# Nanobody substitutions against a DUF488 protein

The target is a DUF488 domain-containing protein from Cyanobacteriota. Its site combines a helical face, bearing aromatic and charged side chains, with neighboring loops and the N-terminus.

Target sequence: MLTSYYAVTPPETPGAICISRGMPHRTRYRRYWPLAPGKWFKSVSRATYLSRYRTILDALDPERVWAELYELAAGAEPILLCFESPQGFCHRRLAARWLASNLGVTVPEGRLENGRRITVAPW

Starting nanobody: QVQLVESGGGLVQAGDSLRLSCAASGRTDSIIWMGWFRQAPGKERERVASIFVPNGRTDYADSVKGRFTISRDNAKRTLYLQMNTLKPEDTAVYYCAAVDRDSHFYWGQGTQVTVSS

Numbering runs sequentially along each chain, without an antibody scheme. The binder's CDR1 lies against target W66 and Y70, CDR2 meets the charged D61, E63 and R64, and CDR3 reaches M1, T106 and R117.

All structures and effects here are computed predictions, evaluated at the interface rather than measured. Each mutant is compared with the reference, the best design so far.

## V99I

V99I, in CDR3, ranks far worse than the starting design. Valine rests against target W66 and Y70, whereas the mutant has no reliable pose. Isoleucine adds just one carbon, suggesting little spare room beside these rings.

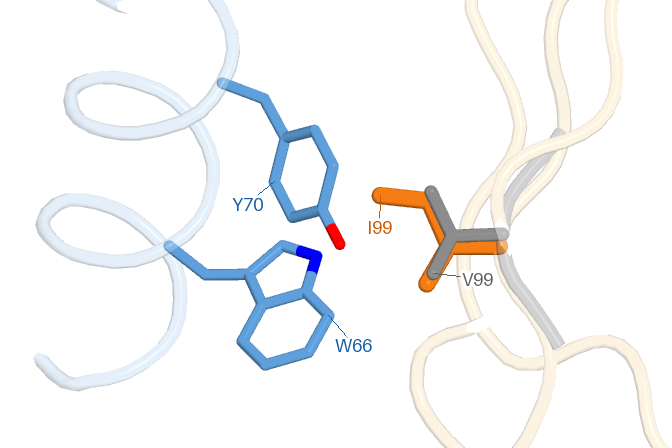
V99I beside target W66 and Y70, with the old side chain gray, the new one orange and target residues blue. Dashes in these pictures mark polar contacts in a single prediction; the text follows the consensus of the predictions, so the two can differ.

## R57Y

With R57Y in CDR2, the modelled interface improves. Arginine forms salt bridges with target D61 and E63 but sits near the positive R64. Tyrosine packs against all three and hydrogen-bonds to D61, so added packing and relief of repulsion plausibly outweigh the lost bridges. This mutant becomes the reference.

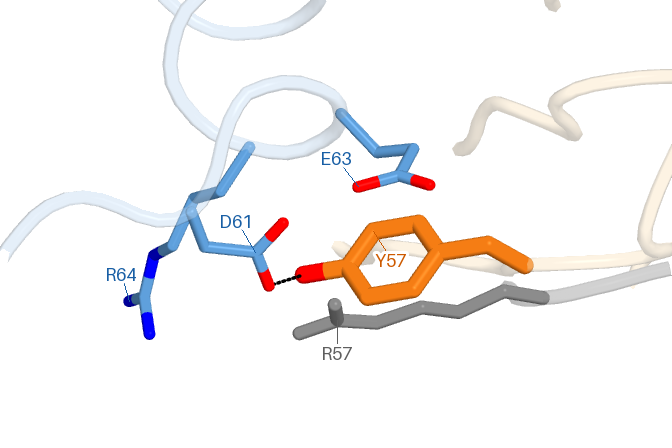
R57Y with target D61, E63 and R64.

## Y57R and H104V

Pairing the reversion Y57R with H104V in CDR3 scores far below the reference. Histidine packs against and hydrogen-bonds to target R117, while the mutant cannot be placed confidently. Only H104V separates it from the starting design, which implicates valine at 104.

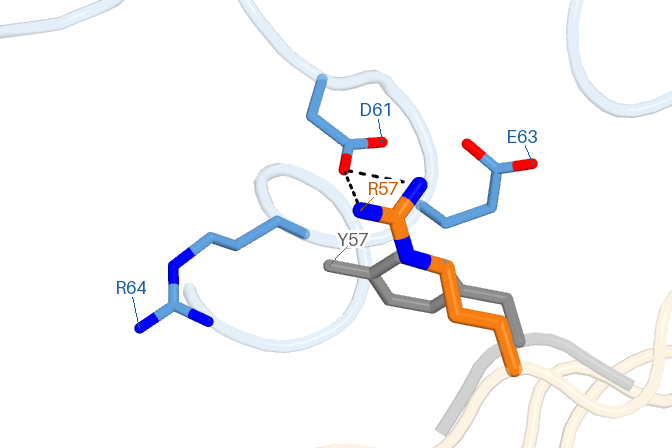
Y57R near target D61, E63 and R64.

## R101V

R101V, in CDR3, is computed to be strongly unfavorable. Arginine makes a backbone-to-backbone hydrogen bond with target T106, and valine leaves no dependable pose. Valine has the same backbone groups, so that contact does not explain the result.

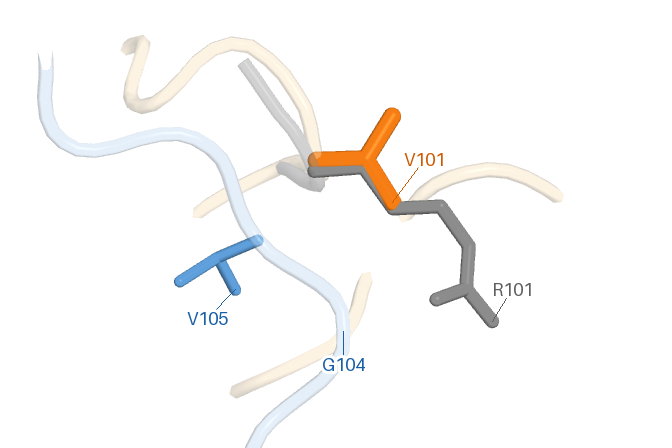
R101V laid onto the reference pose, beside target G104 and V105.

## I32P, F52Y and F105H

I32P, F52Y and F105H, one in each CDR, together rank far worse. Binder I32 normally touches target W66 and V105, binder F52 meets E63 and L103, and binder F105 covers Y70, G75 and A76. The mutant's placement is uncertain. Proline constrains the backbone and the other two add polarity, but their effects cannot be separated.

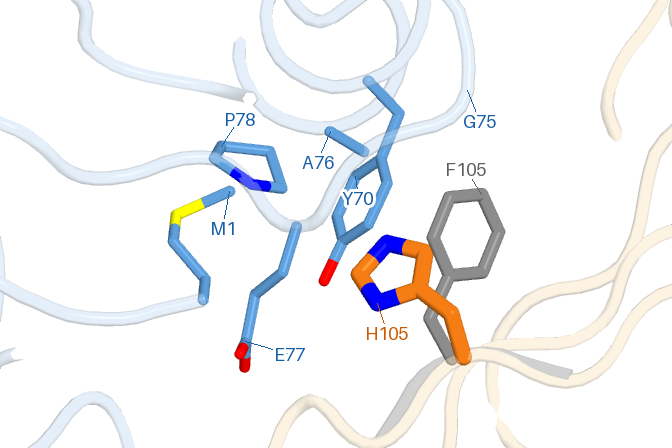
F105H superposed on the reference pose, near target residues including Y70, G75 and A76.

## D102T

The modelled interface deteriorates with D102T in CDR3. The backbone hydrogen bond to target R117 survives, and framework F37 gains contact with target G75. However, binder W33, Y57 and V99 lose interactions with target A67, D61 and W66, respectively, suggesting that the whole binder shifts.

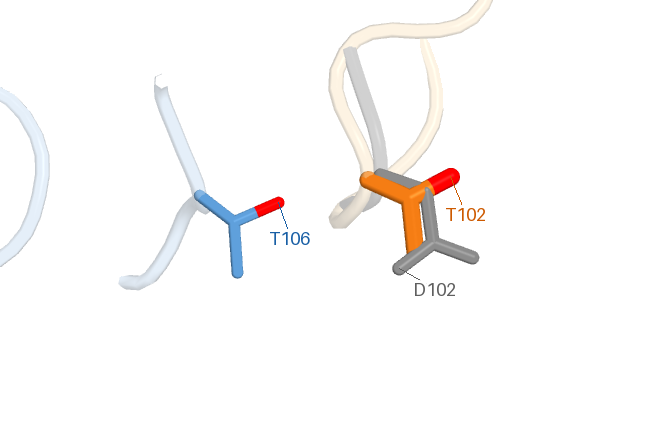
D102T beside target T106.

## D102E

D102E scores above the reference and is carried forward. The backbone still bonds to target R117, and neighboring binder S103 gains packing against target W66. A longer side chain that keeps the negative charge may help the loop settle, although glutamate itself adds no contact.

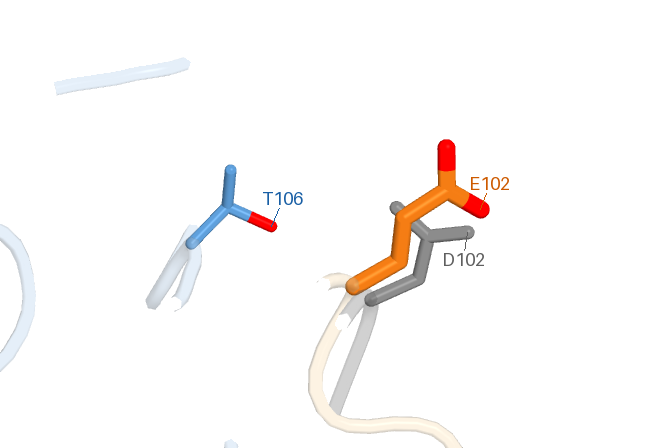
D102E beside target T106.

## W33F

W33F, in CDR1, ranks far worse. Tryptophan spans target W66, A67 and Y70, while phenylalanine here reaches only W66. Binder Y57 also loses contact with target R64, and binder F105 with target A76. In this background, the smaller ring appears to cover the helix poorly.

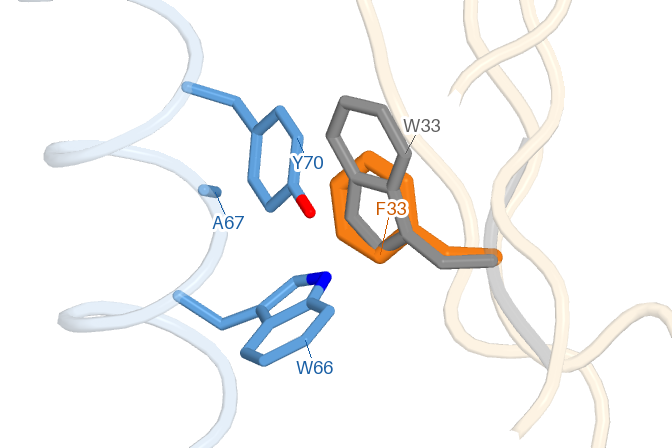
W33F facing target W66, A67 and Y70.

## Y57S

Y57S scores far below the reference. Serine hydrogen-bonds to target E63 but gives up tyrosine's bond to D61 and its packing across D61, E63 and R64. Binder W33 also loses target Y70. A small polar group apparently cannot replace the ring's broad surface.

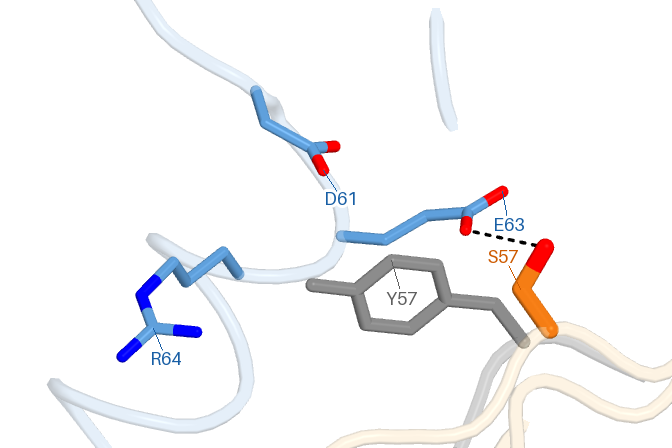
Y57S with target D61, E63 and R64.

## I32W

With I32W in CDR1, the modelled interface deteriorates sharply. Isoleucine nestles against target W66 and V105, and tryptophan yields no trustworthy arrangement of the complex. The indole is probably too bulky for this space.

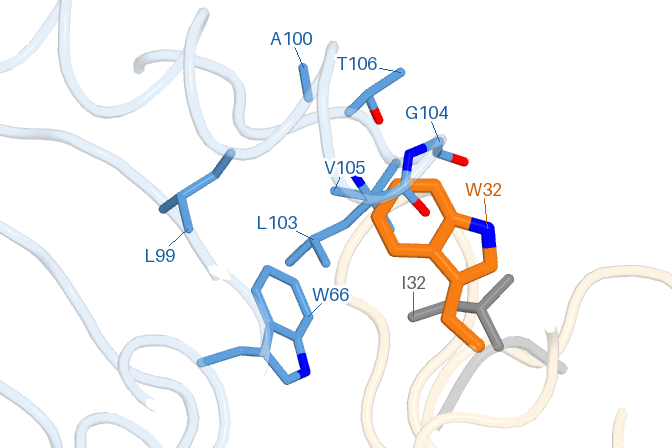
I32W overlaid on the reference pose, among target residues including W66, L103 and V105.

## W33F, H104I and F105L

The combination of W33F, H104I and F105L ranks better and becomes the reference. Binder F33 reaches target W66, A67 and Y70, as tryptophan does. In CDR3, I104 retains packing against target R117, and L105 keeps target Y70 and A76 but not G75. Binder S103 loses some contacts.

Because W33F alone is strongly unfavorable, the CDR3 pair changes its consequences. Perhaps these aliphatic side chains let the smaller ring approach the helix, but neither can be credited individually.

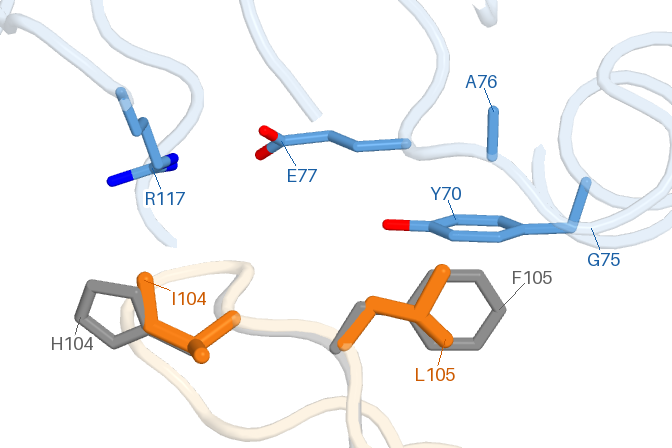
F105L and H104I with target Y70, G75, A76, E77 and R117.

## I32V and S103T

Together, I32V in CDR1 and S103T in CDR3 are computed to be unfavorable. Valine keeps target V105 but loses W66, and binder F33 loses target Y70. Threonine adds packing against target W66 and V105 and hydrogen bonds to M1 and R117. These gains may not compensate for the looser CDR1 packing, though neither substitution is tested alone.

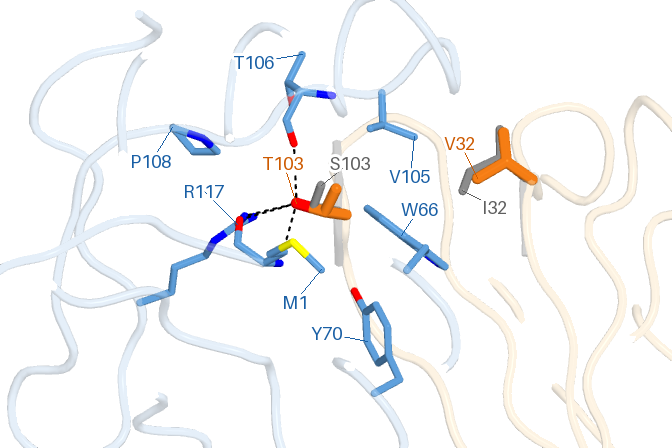
S103T and I32V among target residues including M1, W66, V105 and R117.

## Y57S in the F33, I104 and L105 background

On the current reference, Y57S ranks worse. Tyrosine's packing against target E63 and R64 gives way to a hydrogen bond with E63. Binder F33 trades target A67 and Y70 for L103, while binder S103 gains hydrogen bonds. Both serine mutants disturb position 33, suggesting that a large residue at 57 helps seat CDR1.

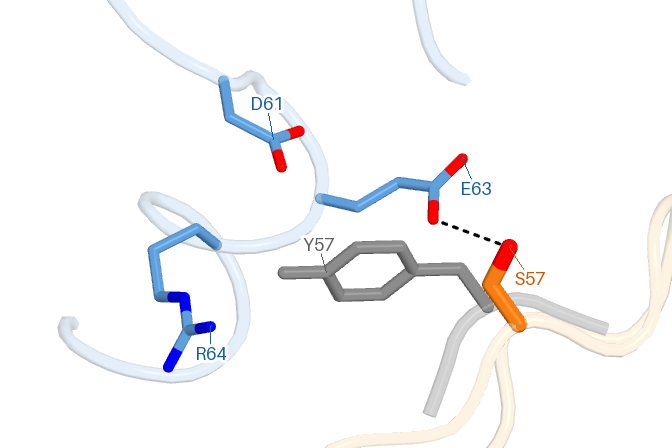
Y57S beside target D61, E63 and R64.

## N55S and Y57W

The modelled interface improves with N55S and Y57W, and both CDR2 substitutions are kept. Serine preserves asparagine's hydrogen bond to target E63. Tryptophan retains packing against target E63 and R64 and extends to A67, while binder F52 gains target W66. Broader coverage of the helix is a plausible reason, but the result belongs to the pair.

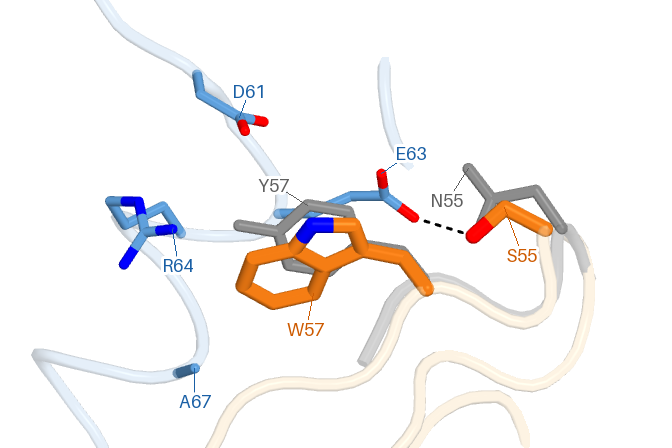
Y57W and N55S with target D61, E63, R64 and A67.

## S50D

S50D, in CDR2, scores far below the reference. Serine only grazes target A67, yet aspartate leaves the pose unresolved. A carboxylate may be costly to bury here, since alanine offers it no compensating charge.

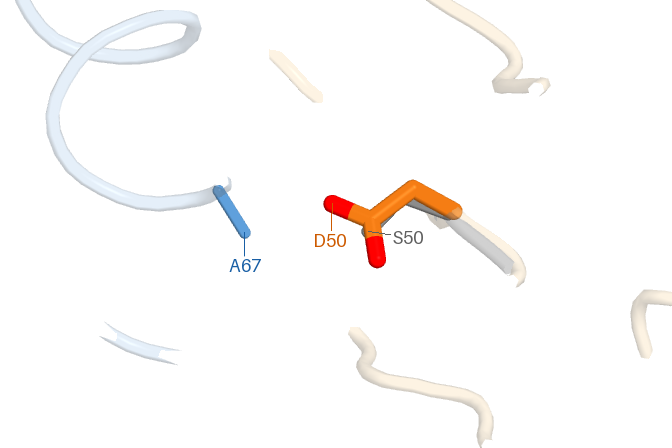
S50D placed on the reference pose, next to target A67.

## S103D

S103D ranks far worse. This CDR3 serine lies against target M1, pairs with its backbone and hydrogen-bonds to the backbone of target T106. No convincing pose emerges with aspartate, whose larger, charged side chain cannot donate a hydrogen bond and probably fits poorly here.

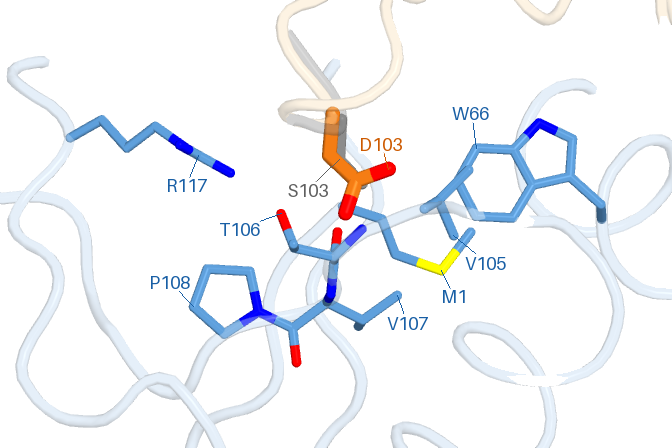
S103D laid onto the reference pose, among target residues including M1, W66, T106 and R117.

## R101F

R101F is computed to be unfavorable. Backbone pairing with target T106 persists, but arginine's hydrogen bond to the backbone of target G104 disappears, and binder F52 loses target W66. Phenylalanine's lack of a side-chain donor likely contributes.

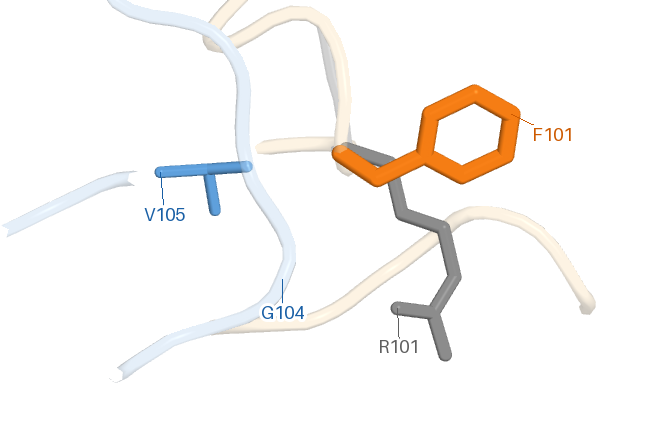
R101F near target G104 and V105.

## R101Y and I104L

With R101Y and I104L in CDR3, the mutant scores below the reference. Tyrosine keeps the backbone bond to target T106 and loses the bond to G104, while leucine touches target R117 as isoleucine does. The resemblance to R101F points toward position 101, without excluding a cost from leucine.

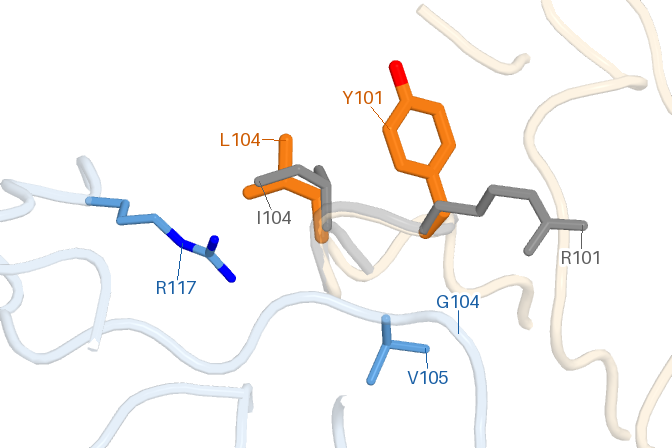
R101Y and I104L with target G104, V105 and R117.

## F33R

The modelled interface deteriorates greatly with F33R. Phenylalanine covers target W66, A67 and Y70, whereas the arginine mutant has no reliable placement. A flexible, charged side chain presumably suits this largely nonpolar patch poorly.

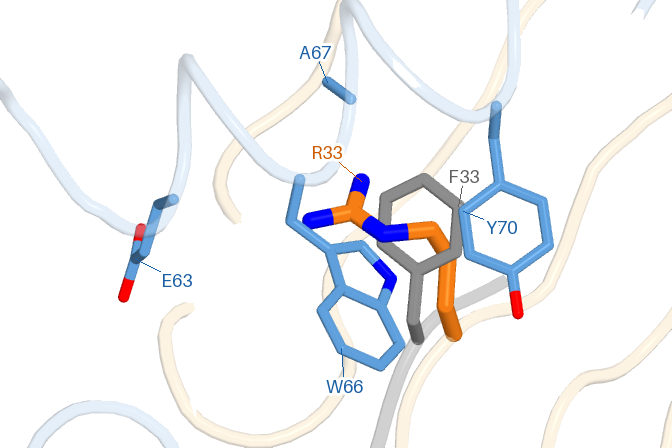
F33R with target E63, W66, A67 and Y70.

## The final design

The best design is the reference established by N55S and Y57W. It carries W33F, N55S, R57W, D102E, H104I and F105L relative to the start, ranks far better than that design, and has a confidently predicted interface.

Final sequence: QVQLVESGGGLVQAGDSLRLSCAASGRTDSIIFMGWFRQAPGKERERVASIFVPSGWTDYADSVKGRFTISRDNAKRTLYLQMNTLKPEDTAVYYCAAVDRESILYWGQGTQVTVSS

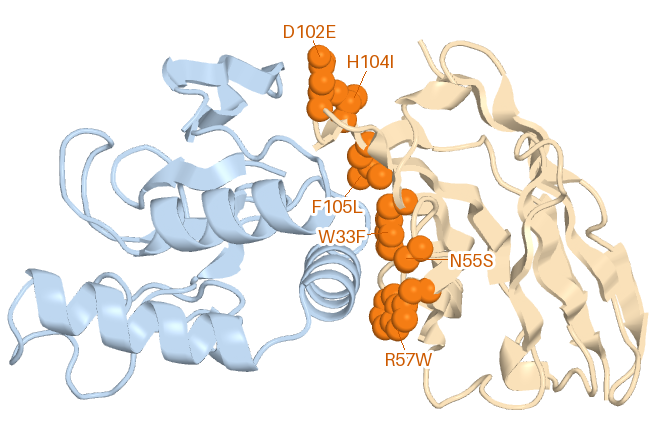
The final complex, with the target pale blue, the binder pale orange and side chains that differ from the start as orange spheres.

## What this target wants from a binder

The predictions favor closely fitted hydrophobic side chains around target W66 and Y70: isoleucine at binder position 32, an aromatic ring at 33 and valine at 99. Phenylalanine at 33 is favored only alongside binder I104 and L105, which lie against target R117 and Y70.

Near target E63 and R64, the models prefer a large aromatic at binder position 57, accompanied by F52, a hydrogen-bonding residue at 55 and the salt bridge from D59. In CDR3 they favor arginine at 101 and serine at 103, both bonding to the target's backbone, with glutamate between them. Framework E44 and R47 form salt bridges with target R30 and E71, and framework W107 bonds to target G75, though these positions are untested.

The predictions argue against extra bulk at binder positions 32 and 99, arginine at 33, aspartate at 50 or 103, serine at 57, valine or phenylalanine at 101, threonine at 102 and probably valine at 104.